The target is the glucose-specific phosphotransferase enzyme IIA component from the Terrabacteria group.

Target sequence: MFGKLKNLFGGDSGIEITAPVAGKVVALEDVPDPTFAQGILGPGIAIEPTEGRIVAPADGTVDVMFETGHAVSLTTAGGAELLIHVGIDTVQLEGRHYKACCKAGDQVRKGDTLIEFDPEAIKAEGYKIVTPVLICNPDTFKDVKSVAGETVSAGDALLHLETK

Starting minibinder sequence: MNYIIGIENADPEYYEKYGGTIKERGVVVDLNVVLFIFKKMSLKQLIELADLLLDQFKNSPKGSPEYERYEAYLMLIYPEIGKKYQ

Folding the sequences together gives this model.
């Protein structure tokens, strides 16, 4: 069990990615969408949100805010390239129940709001809100590991990216 | 690349036509997100992933949701490989 083991072998040789939303941690293979669950889009983890606000998991720059506001990508100051995808099939909502709070090129600090969304309204339309958090440049790192417990608050440790 | 088949628009601009989803076949693929991620991959990563996707496509039952999904991925990834070869 390698859950919250901290720096047993190398000190601070990696990059921490924090939870962008409070919720229940869900293994990526358990996300009900093969695109995410089969690792086609890269490694990571998911969160079943308990609140309707996505915050920056680290200091960085917004790469893309998708037109419908359901997904955002960010490059952290440490060089991790992330995609946060709020819900499953939620591009079909065409922006309903989402508010983009940033745009491409924005400099953000950890905790800055990126997306506001309405979990209950999204679920009421029949969509799942489980939220993948993916590492888009995994070959830059030696390893990508989950370090979260069963639940997280925004800002809690979520992923550790071991540097080469 | 002639393996992007079964979708009437097997050409380099296919992803722009289907920005968002492939709704006509009942399969939901977030094409803009998938394409965004493929564009960040190295040529080596794209080739390795394309080979795996092609294998999965060939082993999927024709007309199944997974068949349609792999077909969409192949239609997006091969043009990206071609662009990086340049």
């Amino acid at each position: 069990m390698f859950g919250k083991l901290k720096n047993l072998f190398g000190g601070d040789s990696g990059i921490e990615i924090t939870a962008p939303v409070a919720g229940k941690v869900v293994a990526l293979e358990d996300v009900p969408d093969p695109t995410f669950a089969q690792g086609i889009l890269g490694p990571g983890i998911a969160i079943e949100p308990t609140e309707g606000r996505i915050v920056a998991p680290a200091d960085g720059t917004v790469d893309v805010m998708f037109e419908t506001g359901h997904a955002v990508s960010l490059t952290t100051a440490g060089g991790a390239e992330l995609l946060i995808h709020v819900g499953i099939d939620t591009v079909q909502l065409e922006g309903r129940h989402y508010k983009a709070c940033c745009k491409a090129g924005d400099q953000v600090r950890k905790g800055d709001t990126l997306i506001e969304f309405d979990p209950e309204a999204i679920k009421a339309e029949g969509y799942k809100i489980v939220t993948p958090v993916l590492i888009c440049n995994p070959d830059t790192f030696k390893d990508v590991k989950s370090v979260a417990g069963e639940t997280v608050s925004a800002g809690d440790a979520l992923l550790h990216l071991e540097t080469k | 690349m002639n393996y992007i088949i079964g979708i009437e628009n097997a050409d380099p601009e296919y992803y722009e036509k289907y920005g968002g989803t492939i709704k006509e076949r009942g399969v939901v693929v977030d094409l803009n997100v998938v394409l965004f991620i493929f564009k960040k991959m190295s040529l080596k990563q794209l080739i390795e992933l394309a080979d795996l996707l092609l294998d999965q496509f060939k082993n999927s039952p024709k007309g199944s949701p997974e068949y349609e999904r792999y077909e969409a991925y192949l239609m997006l990834i091969y043009p990206e490989i071609g662009k990086k070869y340049q």

All structures and outcomes here are computed, with the effect of each change inferred from modelling rather than measured.

The first step, K40L+M41F+L53T, is predicted to strongly disfavor complex formation relative to the reference, the best design so far, which is initially the starting binder. Binder K40, in helix 2, forms a salt bridge with target E81 and lies against target C136. Binder L53 in helix 3 meets target I40, which the binder's loop residue M41 only grazes. The variant has no reliable placement, plausibly because it gives up both a charge pair and a hydrophobic contact.

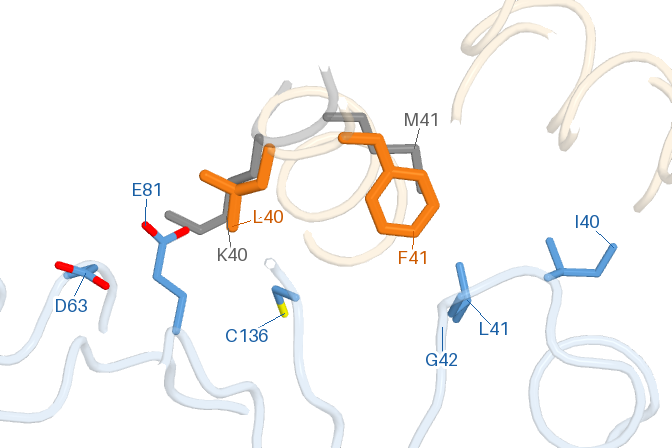
K40L and M41F near target I40, E81 and C136, with old side chains gray, new ones orange and target residues blue. Only one of the repeated predictions is pictured each time, with dashes for its possible hydrogen bonds; the text follows the consensus of the predictions, so the two can differ.

G20L+N32Y yields a binder expected to grip the target less firmly than the reference. Binder position 20, in a loop, makes no lasting contact either way, and tyrosine at 32 in helix 2 rests on target F66 as asparagine does. Binder S42 gains a hydrogen bond to target D139 while binder I37 loses target C136, but these contacts do not clearly explain the decline.

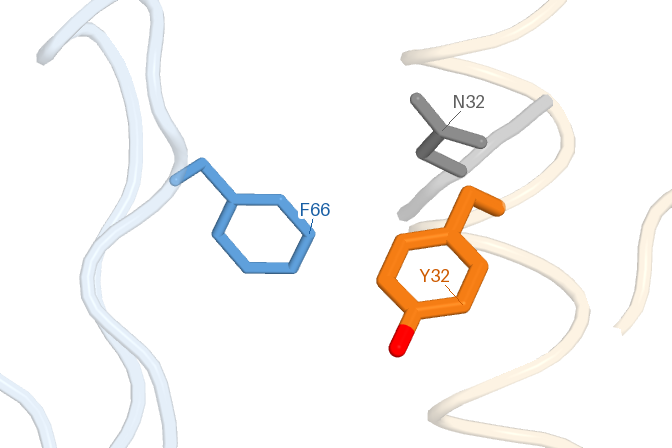
N32Y beside target F66.

D30Y+I37V+Y73N is predicted to impair binding severely, leaving no dependable model of the complex. In the reference, the binder's loop residue D30 hydrogen-bonds to target H70 and H85, binder I37 covers target L41, L83 and C136, and binder Y73 in helix 4 engages target T35 and I40. A bulky ring may fit poorly where the small carboxylate meets the histidines, though any of these changes could contribute.

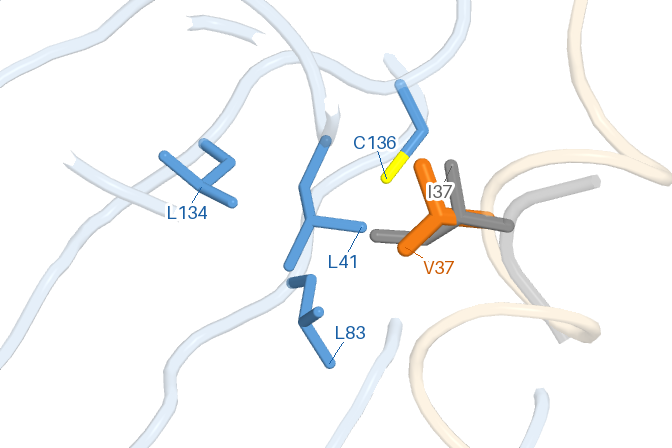
I37V among target L41, L83, L134 and C136.

For V28Q+D30N, predicted affinity declines from the reference. Glutamine at binder loop position 28 stays against target D89 and Q92 and adds a hydrogen bond to the latter. Binder N30 keeps the bond to target H70 but loses that to H85, suggesting that a neutral amide suits these histidines less well than a carboxylate.

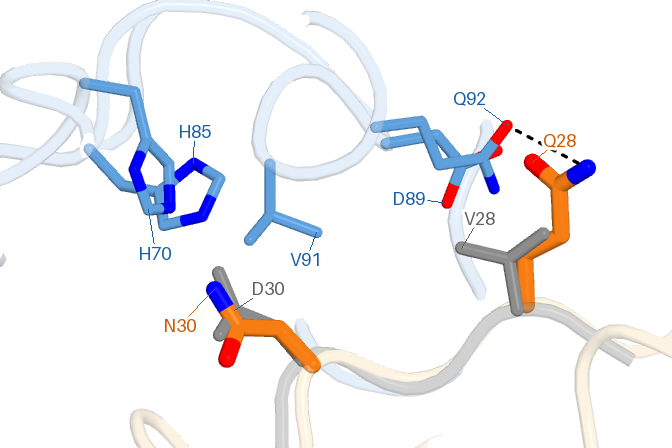
D30N and V28Q near target H70, H85, D89, V91 and Q92.

I37H+Y73M likely disfavors complex formation. Binder H37 hydrogen-bonds to the backbone of target L41 but no longer reaches target L83, and its polar ring may be uncomfortable among leucines. Binder M73 still touches target T35, but lacks the tyrosine's hydrogen bond and its contact with target I40.

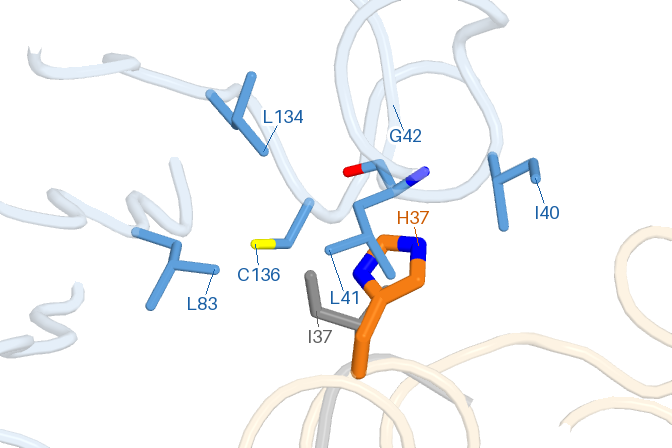
I37H near target L41, L83 and C136.

R69K+Y73F gives a binder predicted to hold the target about as firmly as the reference, and is not adopted. In helix 4, binder position 69 trades contact with target P34 for a salt bridge to target D33. Binder F73 cannot hydrogen-bond, yet stays against target T35 and I40. The ring may therefore matter more than the hydroxyl, unless the new salt bridge masks a loss.

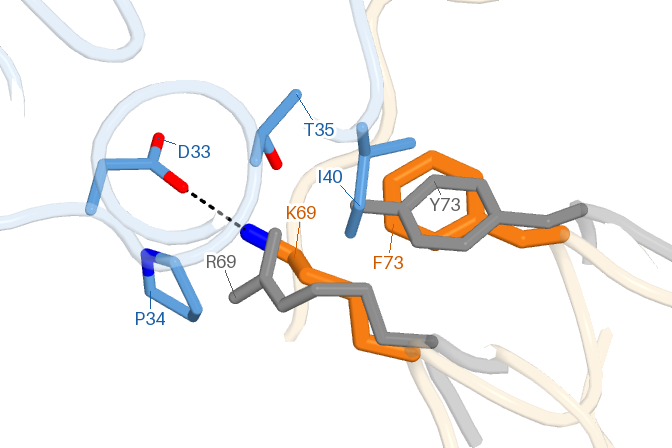
Y73F and R69K near target D33, P34, T35 and I40.

V33F+L49F greatly weakens predicted binding, and no credible pose emerges. Binder V33 in helix 2 nestles among target F66, L83 and H85, whereas binder L49 in helix 3 only brushes target I40. Crowding at the more enclosed position 33 is a reasonable, though unisolated, explanation.

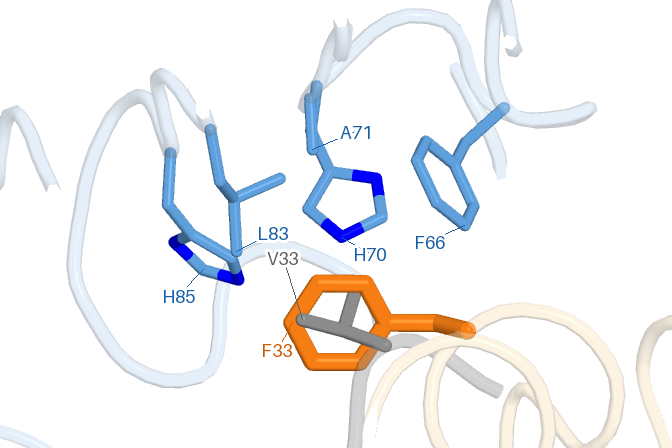
V33F among target F66, H70, A71, L83 and H85.

With D30A+K40R+R69T+Y70L, computed affinity falls far below the reference. Binder R40 preserves the salt bridge to target E81, but the binder shifts and its other new residues make no stable contact. Position 30 loses the target histidines, 69 loses target P34, and 70, in helix 4, loses its hydrogen bond to target Q38. Keeping the positive charge apparently cannot offset these losses.

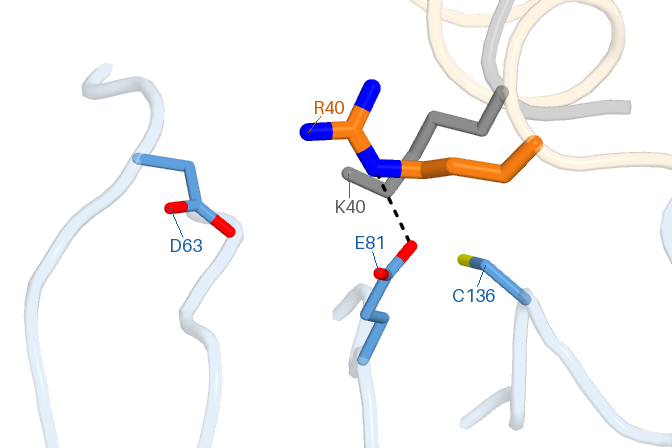
K40R near target D63, E81 and C136.

N32D+D51K likely favors complex formation and becomes the reference. Binder D32 still rests on target F66, and binder position 51 in helix 3 has no regular partner before or after. The pose moves, bringing binder N2 against target V91 and binder Y18 against target P32 and D33. The benefit may come from this repositioning, since neither new charge finds a salt bridge on the target.

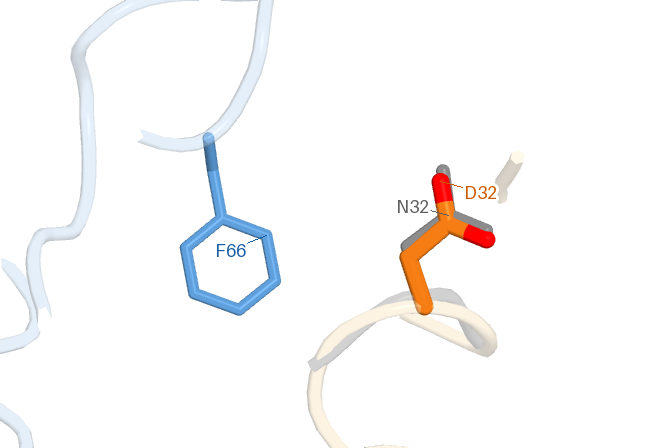
N32D beside target F66.

V28K+K40N produces a binder expected to grip far less firmly than this new reference. Binder K28 keeps target Q92 but loses D89, despite their opposite charges. Binder N40, short and neutral, scarcely reaches target E81 and C136, so the salt bridge disappears. The binder also moves, losing the recently gained contacts of its N2 and Y18.

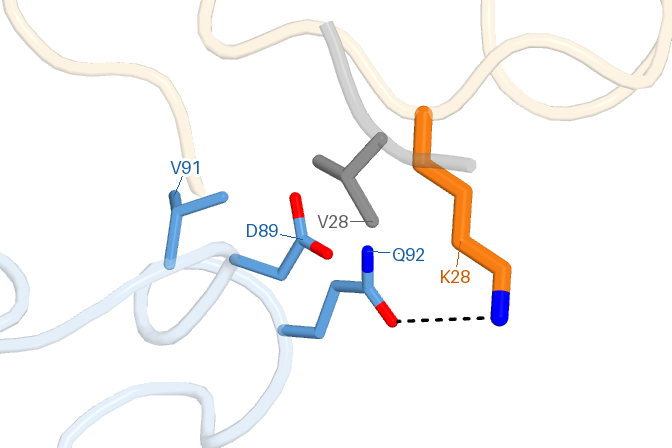
V28K near target D89, V91 and Q92.

N2P+K17H+F36T impairs modelled binding. Binder F36 in helix 2 spans target V64, F66 and S73, while threonine reaches only F66 and probably leaves that surface underfilled. Binder loop position 2 loses target V91, and position 17 in helix 1 loses its faint contact with target P32. In the altered pose binder Y18 also detaches, although binder K40 gains a salt bridge to target D63.

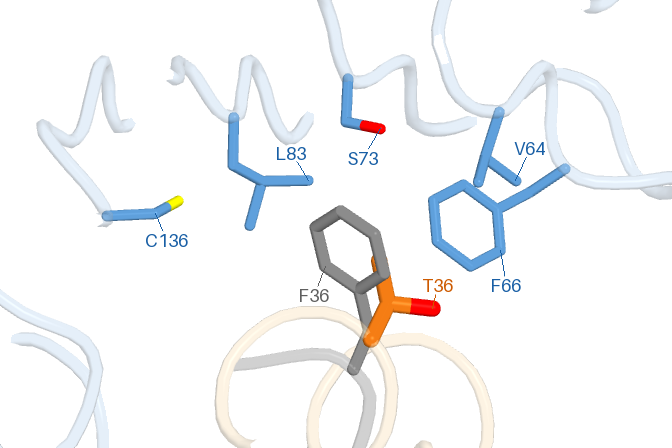
F36T near target V64, F66 and S73.

For F38Y+L49E, the prediction is a steep decline in affinity. Binder position 38 in helix 2 skims target I40 with either ring, while binder E49 and Y70 now press against that isoleucine. Placing a carboxylate on a hydrophobic side chain may cost hydration without offering a charge partner. Binder N2 and Y18 also lose contacts.

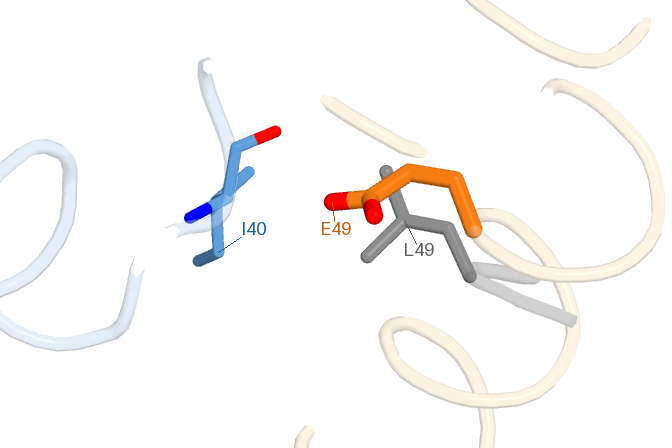
L49E beside target I40.

K40E+M41R+S42N+R69K is predicted to disfavor complex formation heavily, with no trustworthy pose. Binder E40 would face target E81, replacing attraction with likely repulsion. The loop changes affect binder residues with little target contact, and R69K has already appeared in a neutral step, so the charge reversal is the leading suspect.

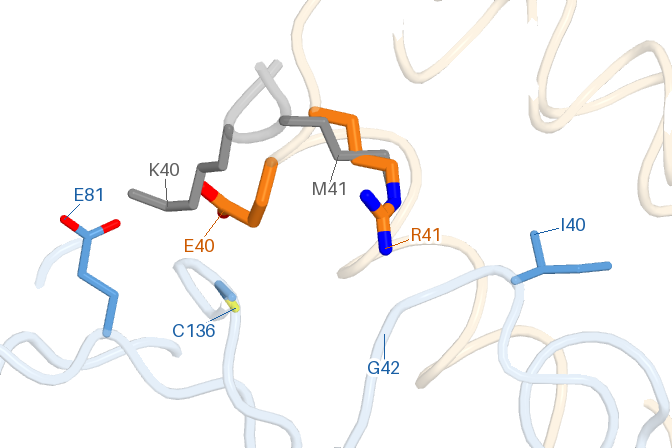
K40E and M41R, overlaid on the earlier design's pose, near target I40, G42, E81 and C136.

N2L+Y18W+K40F+R69S yields a binder with a much looser predicted grip and no well-defined placement. Phenylalanine at binder position 40 cannot pair with target E81. The other changes alter the binder residues resting on target V91 and the P32 to P34 stretch, so the cause may be spread across the interface.

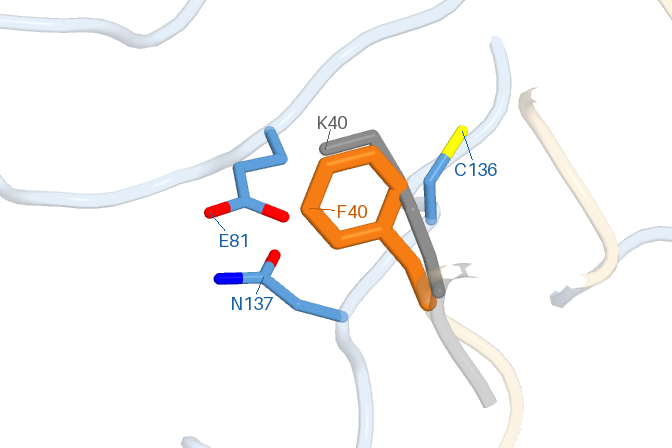
K40F near target E81, C136 and N137.

V33I+F36W+K40M sharply reduces predicted binding. The larger binder residues do reach further, I33 to target L83 and W36 to target C136. However, the uncharged binder M40 hardly meets target E81, and binder Y18 comes away as the pose changes. The extra hydrophobic contact seems insufficient to replace the salt bridge, or the bulk may itself displace the helix.

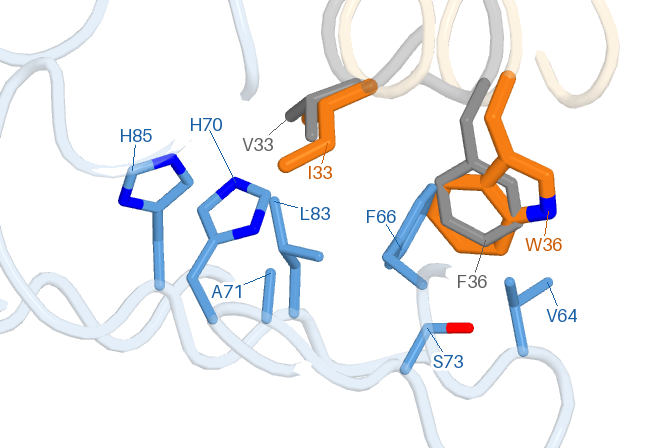
F36W and V33I near target V64, F66, S73, L83 and H85.

With F36Y+L52F+R69M, predicted affinity improves, and this variant becomes the reference. Binder Y36 keeps the phenylalanine's contacts, adds target L83, and hydrogen-bonds to target D63 and S73. Tyrosine plausibly suits a hydrophobic patch with a polar rim. Binder F52 in helix 3 comes just within reach of target Q38 and I40, and binder M69 maintains contact with target P34. Binder Q45 loses its hydrogen bond to target D139. No single change can be credited.

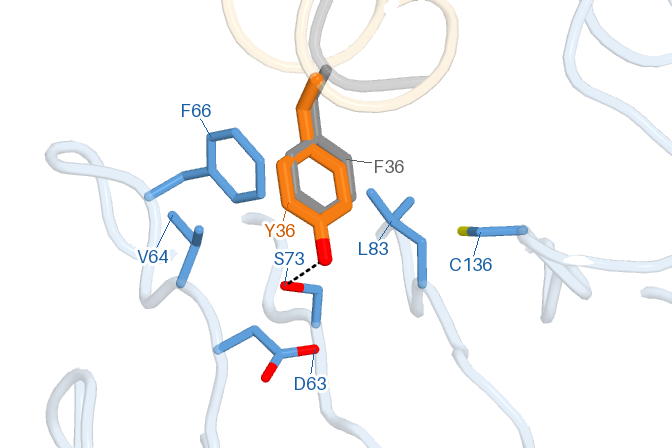
F36Y near target D63, V64, F66, S73 and L83.

Y36L+K40E likely disfavors complex formation by a wide margin, and the binder cannot be placed with confidence. Leucine removes the ring and hydroxyl that binder position 36 offers to target F66, D63 and S73. Glutamate at binder position 40 again sets a negative charge against target E81.

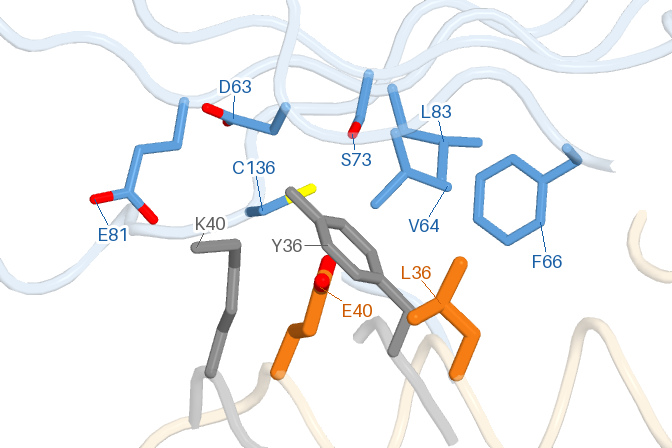
Y36L and K40E, overlaid on the earlier design's pose, near target D63, F66, S73 and E81.

V28Y+I37A+L46A+Q56K gives a binder expected to grip more firmly than the reference, and replaces it. Binder Y28 keeps target Q92 but not D89, binder A37 keeps target L41 but not L83, and positions 46 and 56 in helix 3 remain without steady partners. In the shifted pose, binder K40 adds a salt bridge to target D63 and binder S42 meets target D139. Binder Y36 reaches target C136 but loses its hydrogen bond to target S73. The small alanine may let helix 2 settle differently, though it is never tested alone.

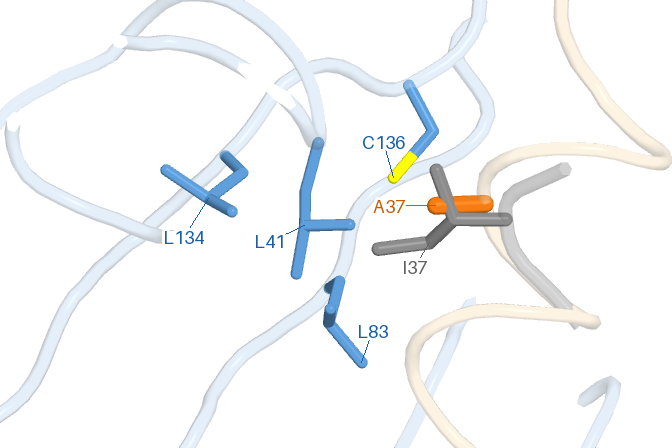
I37A among target L41, L83, L134 and C136.

This design is the best overall, with a confidently modelled interface and far better predicted binding than the start. It carries V28Y+N32D+F36Y+I37A+L46A+D51K+L52F+Q56K+R69M.

Final sequence: MNYIIGIENADPEYYEKYGGTIKERGVYVDLDVVLYAFKKMSLKQAIELAKFLLDKFKNSPKGSPEYEMYEAYLMLIYPEIGKKYQ

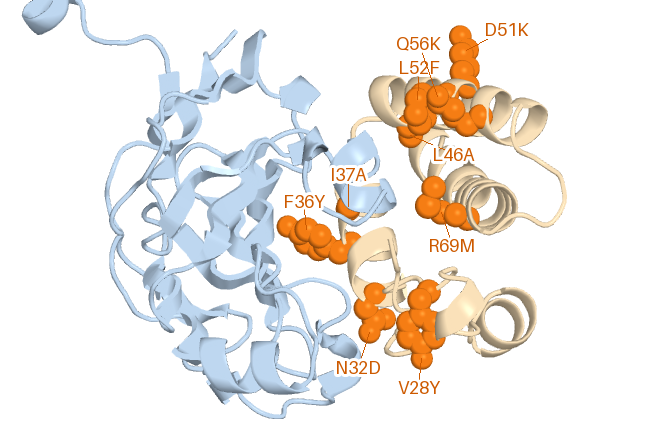
The final complex, with the target pale blue, the binder pale orange and side chains that differ from the start as orange spheres.

For this target, the predictions favor a binder whose helix 2 lays hydrophobic side chains across target L41, V64, F66 and L83. That means a compact valine at binder positions 33 and 34 and an aromatic ring, preferably tyrosine, at 36, while alanine is enough at 37 in the final context. On either side, they favor binder D30 by target H70 and binder K40 by target E81 and D63. Every variant replacing either residue fares worse, although always alongside other changes.

Around this core, the favored design covers target I40 with binder F38, L49, L53 and an aromatic ring at 73, and hydrogen-bonds to target Q38 and D139 through binder Y70 and S42. Binder positions 28 and 69 appear more tolerant. The predictions argue against a neutral or acidic residue at binder position 40, a bulky ring at 30 or 33, a smaller side chain at 36, and a carboxylate against target I40.